User: Here are the two chains.
The target, an aldo/keto reductase from Streptomyces: MTAQLAPGTHRCQAIPEAAVRAAASGAQWVDTAPNHATGRAQILLAPAPAAHPLLNVSTRTGYFTAATGTYTVNDGVLNQDQAAAGHSLAPDYVRRQTGRNREQLGRDRLDLVLLHNPERAHPGDRPALHRAIRDAFTVLEQEVAAGHVAGYGVAAWAGLEEEAFTVGDCSSRPPKPPTGSTTWPPSSCRSAW
The starting binder, a minibinder of 63 residues: MIRRRADAFVFRRSDGRQRRVAYYEDADVEYDPDDQVFIVTSRGRTRIFPAAEGYFVVLVPRR

Folding the sequences together gives this model.
């Protein structure tokens, strides 16, 4: 007899509650990605930024689920080979995915969008990779000018994380220096972005 | 070079948390995909941050 898990409802309820509790306990931002939790992470996380309007939200673009790949082909944003790669820095994809991230997270403005493992785009070709990153940054600059994004960057971990989200604050303690005075105000998470 | 003349924050992610470890004004940022390192140059000084150790870089559009 195979024990059957409830169809993910237990974990689905735990994700939004954990995120809301973390924000209530002093987390200043959450970090997620559109492909996390099999593409459900941002929808499940959305109650936390809704309950805590000052919570900073960071997300990513680059990796996508097979379902998103299919939608991008149907919309003419990516071709089938690009969609099959499960990763893209193409400008039209970055723009589309940033808009989708805003919709799924319920925010008119995202605090941070990170290019996710951009080295996947042009393996073995550093000049092409750098051009792709700069072109993606140009799109994100347009999103900043439009008021949709506050900052952007690059996250290039060696592996993919399976967590739906992580949390952060601007008051993290570094290894203690000999004169360990902290200078960051608790409310300056915005300046850290 | 992936960005020139930007304000750059470096964060480190570990144990499900991330924290800021550095801030640079007017920095040039490069990413070396072969060694998987970020290279940040500001005011003539260069620092290297390995992505595999959980470092990532945030750029804020200039002022």
């Amino acid at each position: 007899m195979t024990a059957q898990l409830a169809p993910g409802t237990h974990r689905c309820q735990a994700i939004p509650e954990a995120a809301v509790r973390a924000a209530a306990s002093g987390a200043q931002w959450v970090d997620t990605a559109p492909n996390h939790a099999t593409g459900r992470a941002q929808i499940l996380l959305a109650p936390a930024p809704a309950a805590h309007p000052l919570l900073n939200v960071s997300t990513r673009t680059g990796y996508f689920t097979a379902a998103t790949g299919t939608y991008t082909v149907n919309d003419g944003v990516l071709n089938q080979d690009q969609a099959a790669a499960g990763h893209s820095l193409a400008p039209d994809y970055v723009r589309r995915q940033t808009g989708r991230n805003r919709e799924q997270l319920g925010r008119d403005r995202l605090d941070l969008v990170l290019l996710h493992n951009p080295e996947r785009a042009h393996p073995g070709d550093r000049p092409a990779l750098h051009r792709a990153i700069r072109d993606a940054f140009t799109v994100l600059e347009q999103e900043v000018a439009a008021g949709h994004v506050a900052g952007y960057g690059v996250a290039a971990w060696a592996g993919l994380e399976e967590e739906a989200f992580t949390v952060g604050d601007c008051s993290s303690r570094p290894p203690k220096p000999p004169t360990g005075s902290t200078t960051w105000p608790p409310s300056s998470c915005r300046s850290a972005w | 070079m992936i960005r020139r003349r930007a304000d750059a924050f470096v964060f480190r992610r570990s144990d499900g948390r991330q924290r800021r470890v550095a801030y640079y004004e007017d920095a040039d940022v490069e990413y070396d995909p072969d060694d998987q390192v970020f290279i940040v140059t500001s005011r003539g000084r260069t620092r290297i941050f390995p992505a595999a150790e959980g470092y990532f870089v945030v750029l804020v559009p200039r002022r």
Where does the binder sit, and what holds it there?

Advisor: It sits on a mixed surface of the target. One side is helical and rich in charge, with Glu119, Arg126, His130 and Glu141. The other is built from strands and loops and is largely nonpolar, with Trp29, Leu112, Leu114, Val154, Trp157 and Trp193. The binder's Ile2 and Leu59 meet the helical side around Phe137, Phe56 covers the nonpolar centre, and Arg17 and Asp32 form salt bridges with Asp169 and Arg126. All structures and binding outcomes here are computational estimates; nothing has been measured. Each mutant is compared with the reference, meaning the best design so far.

User: Take asparagine in place of Arg20, on strand 3, with methionine in place of Ala51, in a loop. How does that mutant do?

Advisor: It is expected to reduce affinity, so the reference stays. Arg20 lies against the target's Trp184, whereas Asn20 meets Pro174 instead. Met51 keeps the contact Ala51 has with Ala156. The binder also shifts, and Phe11 and Gln18 both lose Trp29. Asparagine's shorter side chain may cover less of the target, but the two mutations are not separated.

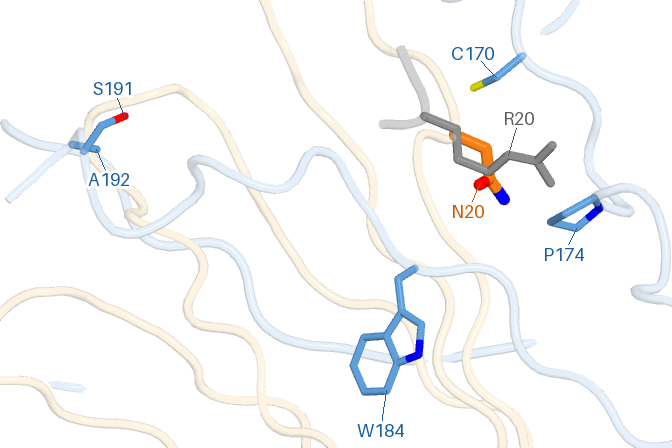
Asparagine in place of Arg20, near the target's Pro174 and Trp184; the old side chain is gray, the new one orange and the target's residues blue. Here and below, any dashes link polar atoms that lie close in one sampled model; the description keeps to bonds found in a majority of the models.

User: What about phenylalanine in place of Ile2, on strand 1, and serine in place of Phe9, on strand 2?

Advisor: Affinity is expected to drop sharply, and the reference is kept. The model no longer places the binder reliably, so there are no new contacts to read. In the reference, Ile2 sits among His130, Ile133 and Phe137, and Phe9 rests on Trp193. Small, polar serine is probably a poor substitute for phenylalanine beside a tryptophan. How much Phe2 contributes is open.

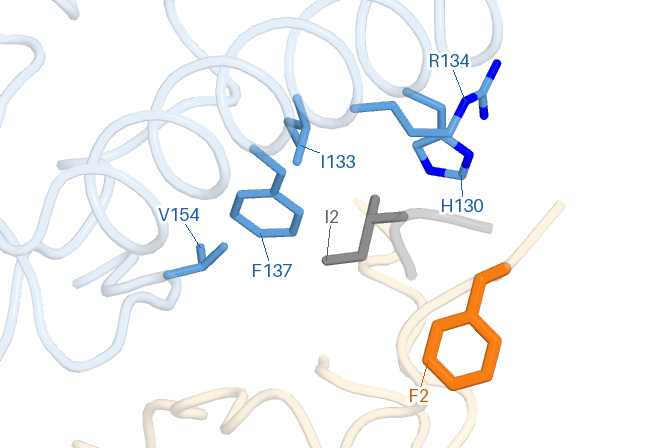
Phenylalanine in place of Ile2, laid onto the earlier design's pose, with the target's His130, Ile133 and Phe137.

User: Next, aspartate in place of Gly16, in a loop, and isoleucine in place of Gln18, on strand 3?

Advisor: This mutant is also expected to reduce affinity, though less drastically; the reference does not change. Gln18 touches Trp29 and hydrogen-bonds to Thr166. Ile18 still touches both residues, but without the hydrogen bond. Asp16 comes close to the target's Glu163, and repulsion between these two negative charges may be part of the cost. Phe11 also loses Trp29.

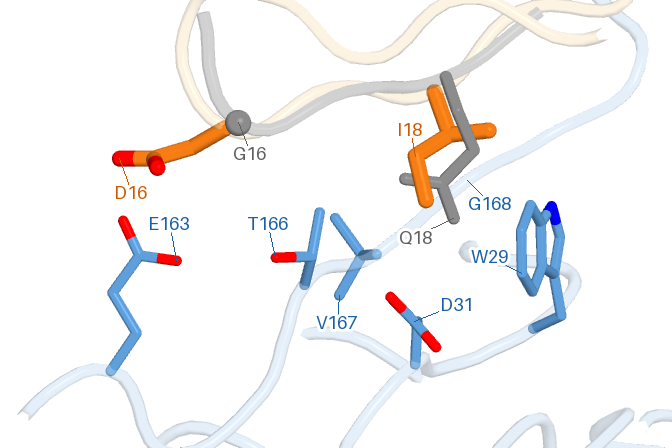
Isoleucine in place of Gln18 and aspartate in place of Gly16, with the target's Trp29, Glu163 and Thr166.

User: And glutamine in place of Arg17, on strand 3, with tyrosine in place of Leu59, on strand 7?

Advisor: A large loss of affinity is expected, with no dependable placement on the target, so the reference stands. Arg17 forms a salt bridge with Asp169, which neutral glutamine cannot do; that may explain some of the loss. Leu59 lies against Phe137 and Tyr152 and pairs with Tyr152 through its backbone. Whether Tyr59 does harm of its own cannot be told from this pair.

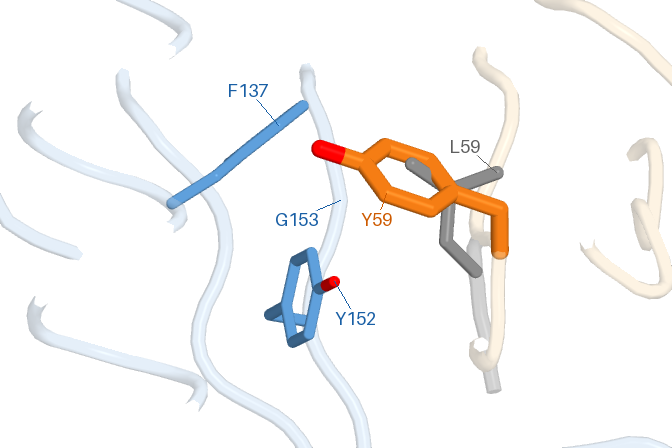
Tyrosine in place of Leu59, laid onto the earlier design's pose, with the target's Phe137 and Tyr152.

User: Suppose serine goes in place of Met1, at the start of the chain, and proline in place of Phe11, on strand 2.

Advisor: The prediction is again a severe reduction in affinity, and the pose becomes unreliable. The reference is retained. Met1 reaches His130 and Arg134 through its backbone, so its side chain is not what makes those bonds. Phe11 rests on Trp29. Proline generally fits poorly within a strand, which may matter here, but the pair does not isolate it.

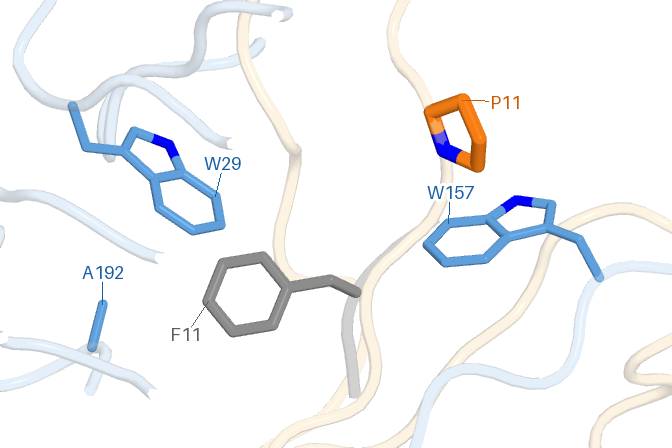
Proline in place of Phe11, laid onto the earlier design's pose, with the target's Trp29, Trp157 and Ala192.

User: How does tryptophan in place of Arg19, on strand 3, fare alongside methionine in place of Phe56, on strand 7?

Advisor: Badly: affinity is expected to fall by a large margin, so the reference carries on. Arg19 has only a glancing contact with Ser172. Phe56 is far more engaged, touching Trp29, Leu114, Ala155 and Trp157. Methionine is nonpolar too but has no aromatic ring, a plausible weakness between two tryptophans. With no trustworthy pose for the mutant, Trp19 cannot be cleared of blame.

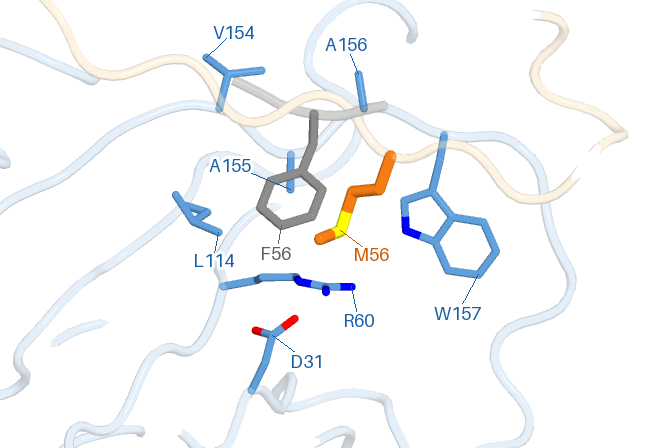
Methionine in place of Phe56, with the target's Leu114, Ala155 and Trp157.

User: Now asparagine in place of Glu30, on strand 4, and isoleucine in place of Val58, on strand 7?

Advisor: Affinity is expected to decline steeply, and the reference is unchanged. Glu30 lies at the edge of Arg126 and His130, and Val58 touches Leu112. Asparagine removes a negative charge near the positive Arg126, which may hurt. Isoleucine is only slightly larger than valine, and the contacts do not show whether that extra bulk matters.

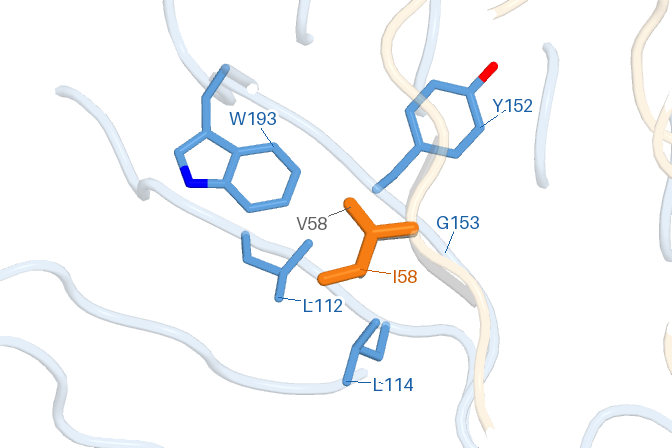
Isoleucine in place of Val58, with the target's Leu112, Leu114 and Trp193.

User: What if glutamine takes the place of Glu30, and arginine the place of Phe56?

Advisor: This mutant, too, is expected to lose much of its affinity, and its pose cannot be trusted. The reference remains. Arg56 would put a positive charge where Phe56 meets Trp29, Leu114, Ala155 and Trp157, a mostly nonpolar setting that probably suits it poorly. Gln30 again removes the charge near Arg126, so the blame may be shared.

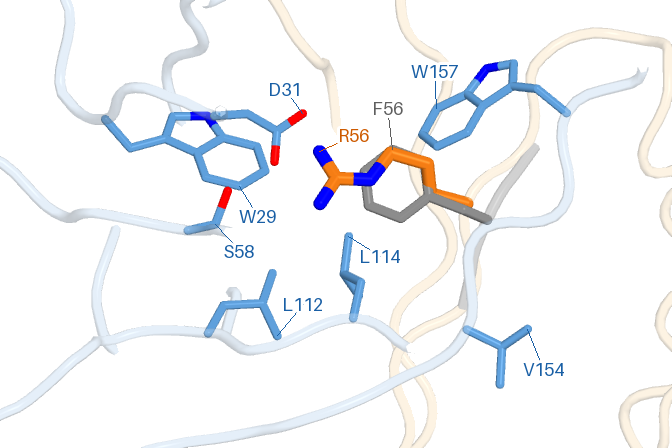
Arginine in place of Phe56, laid onto the earlier design's pose, with the target's Trp29, Leu114 and Trp157.

User: Consider histidine in place of Val57, on strand 7, and methionine in place of Val60, in the loop that follows.

Advisor: Expect greatly reduced affinity; the reference holds. Val57 pairs with Val154 backbone to backbone, and Val60 has no lasting contact with the target. Histidine also has a backbone that could pair, so the old contacts do not explain the result. Its larger, more polar side chain may be harder to accommodate, but that is a guess.

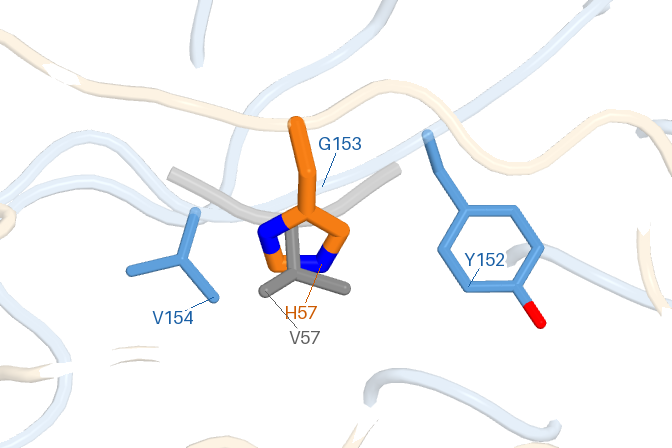
Histidine in place of Val57, with the target's Tyr152, Gly153 and Val154.

User: Does methionine in place of Ile2, with serine in place of Pro33 in a loop, do any better?

Advisor: No, it is expected to weaken binding severely, without a reliable pose, and the reference stays put. Ile2 sits among His130, Ile133 and Phe137; Pro33 lies against Arg126 and Leu129. Serine offers less nonpolar surface there, a possible contributor. Phenylalanine at position 2 also appears in a poor mutant, but each change there comes with a partner.

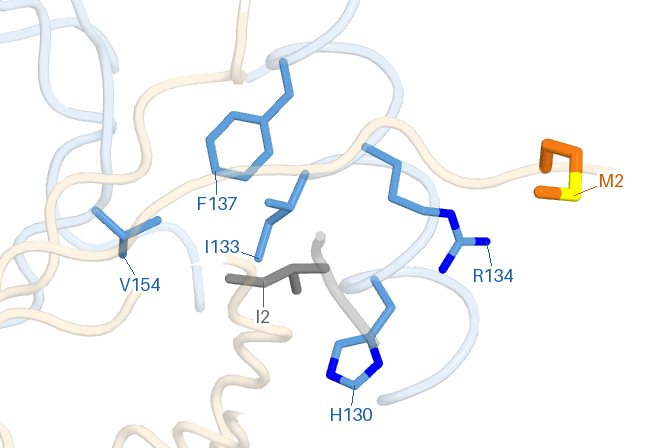
Methionine in place of Ile2, laid onto the earlier design's pose, with the target's His130, Ile133 and Phe137.

User: Then alanine in place of Gly16 and glutamate in place of Arg17?

Advisor: Affinity is expected to be reduced, though not as heavily, and the reference is kept. The salt bridge from Arg17 to Asp169 disappears, and neither Ala16 nor Glu17 holds a steady contact. Glutamate carries the same charge as Asp169, so attraction probably gives way to repulsion. Phe9, Val58 and Val60 gain Trp184, but Phe11 loses Trp29 and Gln18 its hydrogen bond to Thr166.

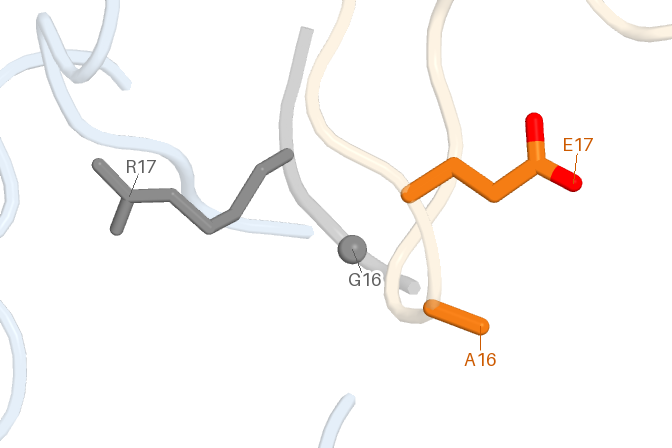
Alanine in place of Gly16 and glutamate in place of Arg17, with the old binder laid onto the new pose; no target residue is close enough to be drawn.

User: How about alanine in place of Val58 and phenylalanine in place of Val60?

Advisor: This mutant is expected to enhance affinity and becomes the new reference. Ala58 keeps the contact with Leu112. Phe60 now reaches Leu112, Ala150 and Gly151, where Val60 has no steady partner. The added nonpolar surface may help, even though the binder shifts, Phe11 and Gln18 lose Trp29, and Gln18 loses Thr166. The gain belongs to the pair.

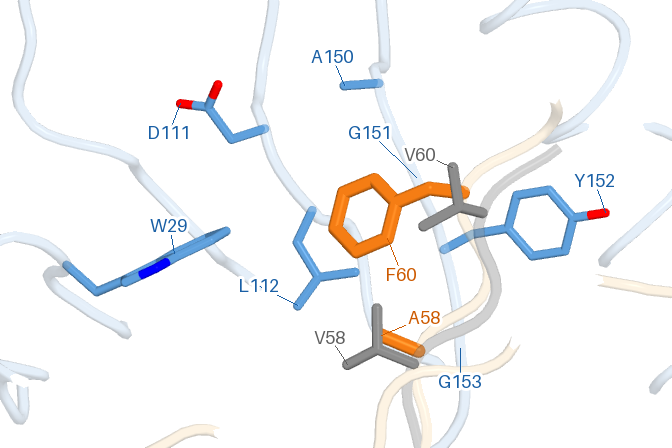
Phenylalanine in place of Val60 and alanine in place of Val58, with the target's Leu112, Ala150 and Gly151.

User: From there, methionine in place of Gln18 and alanine in place of Phe60?

Advisor: Affinity is expected to improve again, and this mutant takes over as the reference. Met18 keeps the backbone pairing with Val167 and adds contacts with Trp29 and Asp31; its long, nonpolar side chain probably suits the tryptophan. Ala60 gives up Leu112, Ala150 and Gly151 and touches Trp193 instead. As the pose shifts, Phe11 regains Trp29 and Ala58 gains Trp193, while Arg13 and Phe56 lose Trp157.

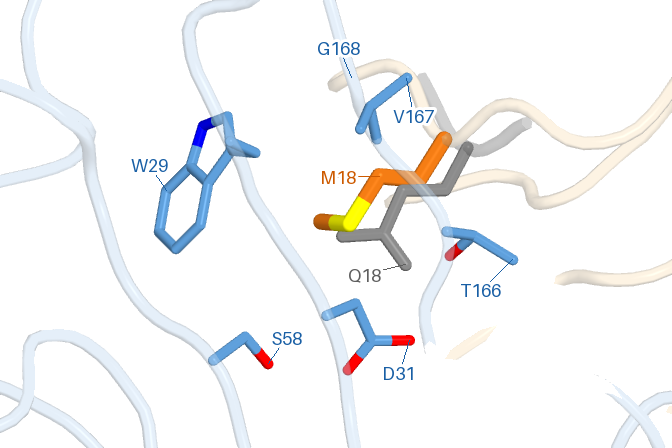
Methionine in place of Gln18, with the target's Trp29, Asp31 and Val167.

User: Now alanine in place of Arg20, and proline in place of Glu25, in a loop?

Advisor: That is expected to reduce affinity, so the reference is not replaced. Arg20 now lies loosely by Ser187, Ser188, Ser191 and Ala192; Ala20 is left with a slight contact to Asp169. Alanine's short side chain probably gives up useful reach. Position 25 has no steady contact before or after. Phe9 and Phe11 gain Trp184, but Arg13 loses its salt bridge with Glu161.

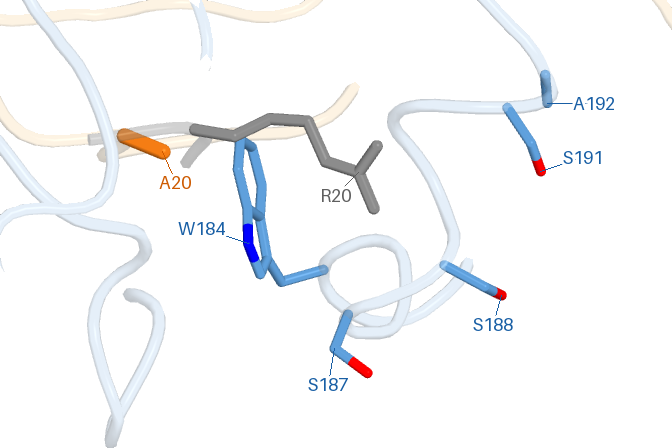
Alanine in place of Arg20, with the target's Ser187, Ser188, Ser191 and Ala192.

User: And glutamine in place of Glu30, with leucine in place of Phe38, on strand 5?

Advisor: A large reduction in affinity is expected, and the reference stays as it is. Here Glu30 forms a salt bridge with Arg126 and touches His130; Gln30 has no steady contact. Losing the negative charge is a likely part of the problem. Leu38 still touches Val154, as Phe38 does. Elsewhere, Ile2 loses His130 and Arg13 loses its salt bridge with Glu161.

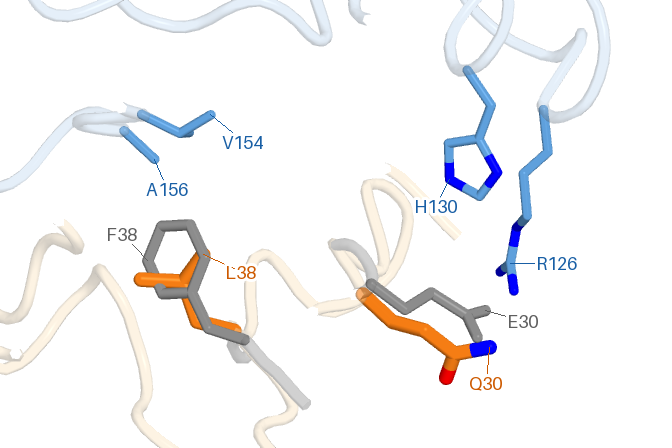
Leucine in place of Phe38 and glutamine in place of Glu30, with the target's Arg126, His130 and Val154.

User: Which design is best overall?

Advisor: The one with Met18, Ala58 and Ala60, which are its only differences from the start. It is predicted to bind far better than the starting design.
The best design: MIRRRADAFVFRRSDGRMRRVAYYEDADVEYDPDDQVFIVTSRGRTRIFPAAEGYFVALAPRR

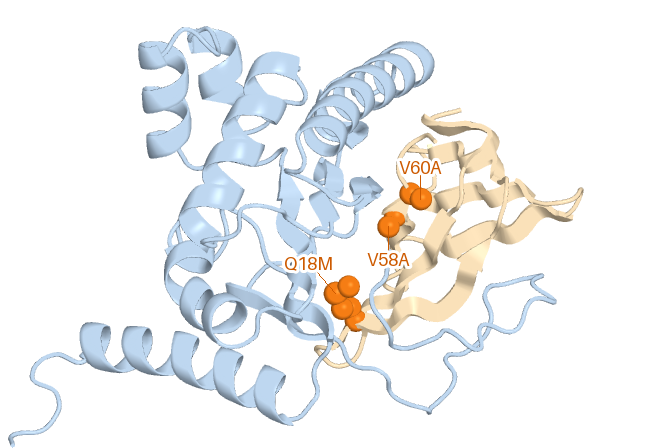
The whole final complex, with the target pale blue, the binder pale orange and the side chains that differ from the start shown as orange spheres.

User: So what does this target want from a binder?

Advisor: The predictions favor charges that answer the target's own. A positive residue at 17 faces Asp169, and both glutamine and glutamate there appear in weaker mutants. A negative residue at 30 faces Arg126, and every neutral replacement tried comes with a large predicted loss. Asp32 and Asp34 also form salt bridges with Arg126, though neither is varied. Arg20 seems worth keeping, since asparagine and alanine both accompany reduced affinity.

The nonpolar centre favors an aromatic side chain at 56, beside Leu114 and Ala155; methionine and arginine both accompany large losses. Isoleucine at 2 fits the patch around Ile133 and Phe137 better than the phenylalanine or methionine mutants suggest for those residues. At 18, methionine against Trp29 looks favorable, while isoleucine appears only beside a possibly repulsive Asp16. Small alanines at 58 and 60 belong to the best design, near Trp193, although Phe60 also features in an improvement.

Avoid negative charge near Glu163 or Asp169, polar or charged replacements in the nonpolar centre, and proline within strand 2. Most mutations come in pairs, so these remain leanings rather than rules.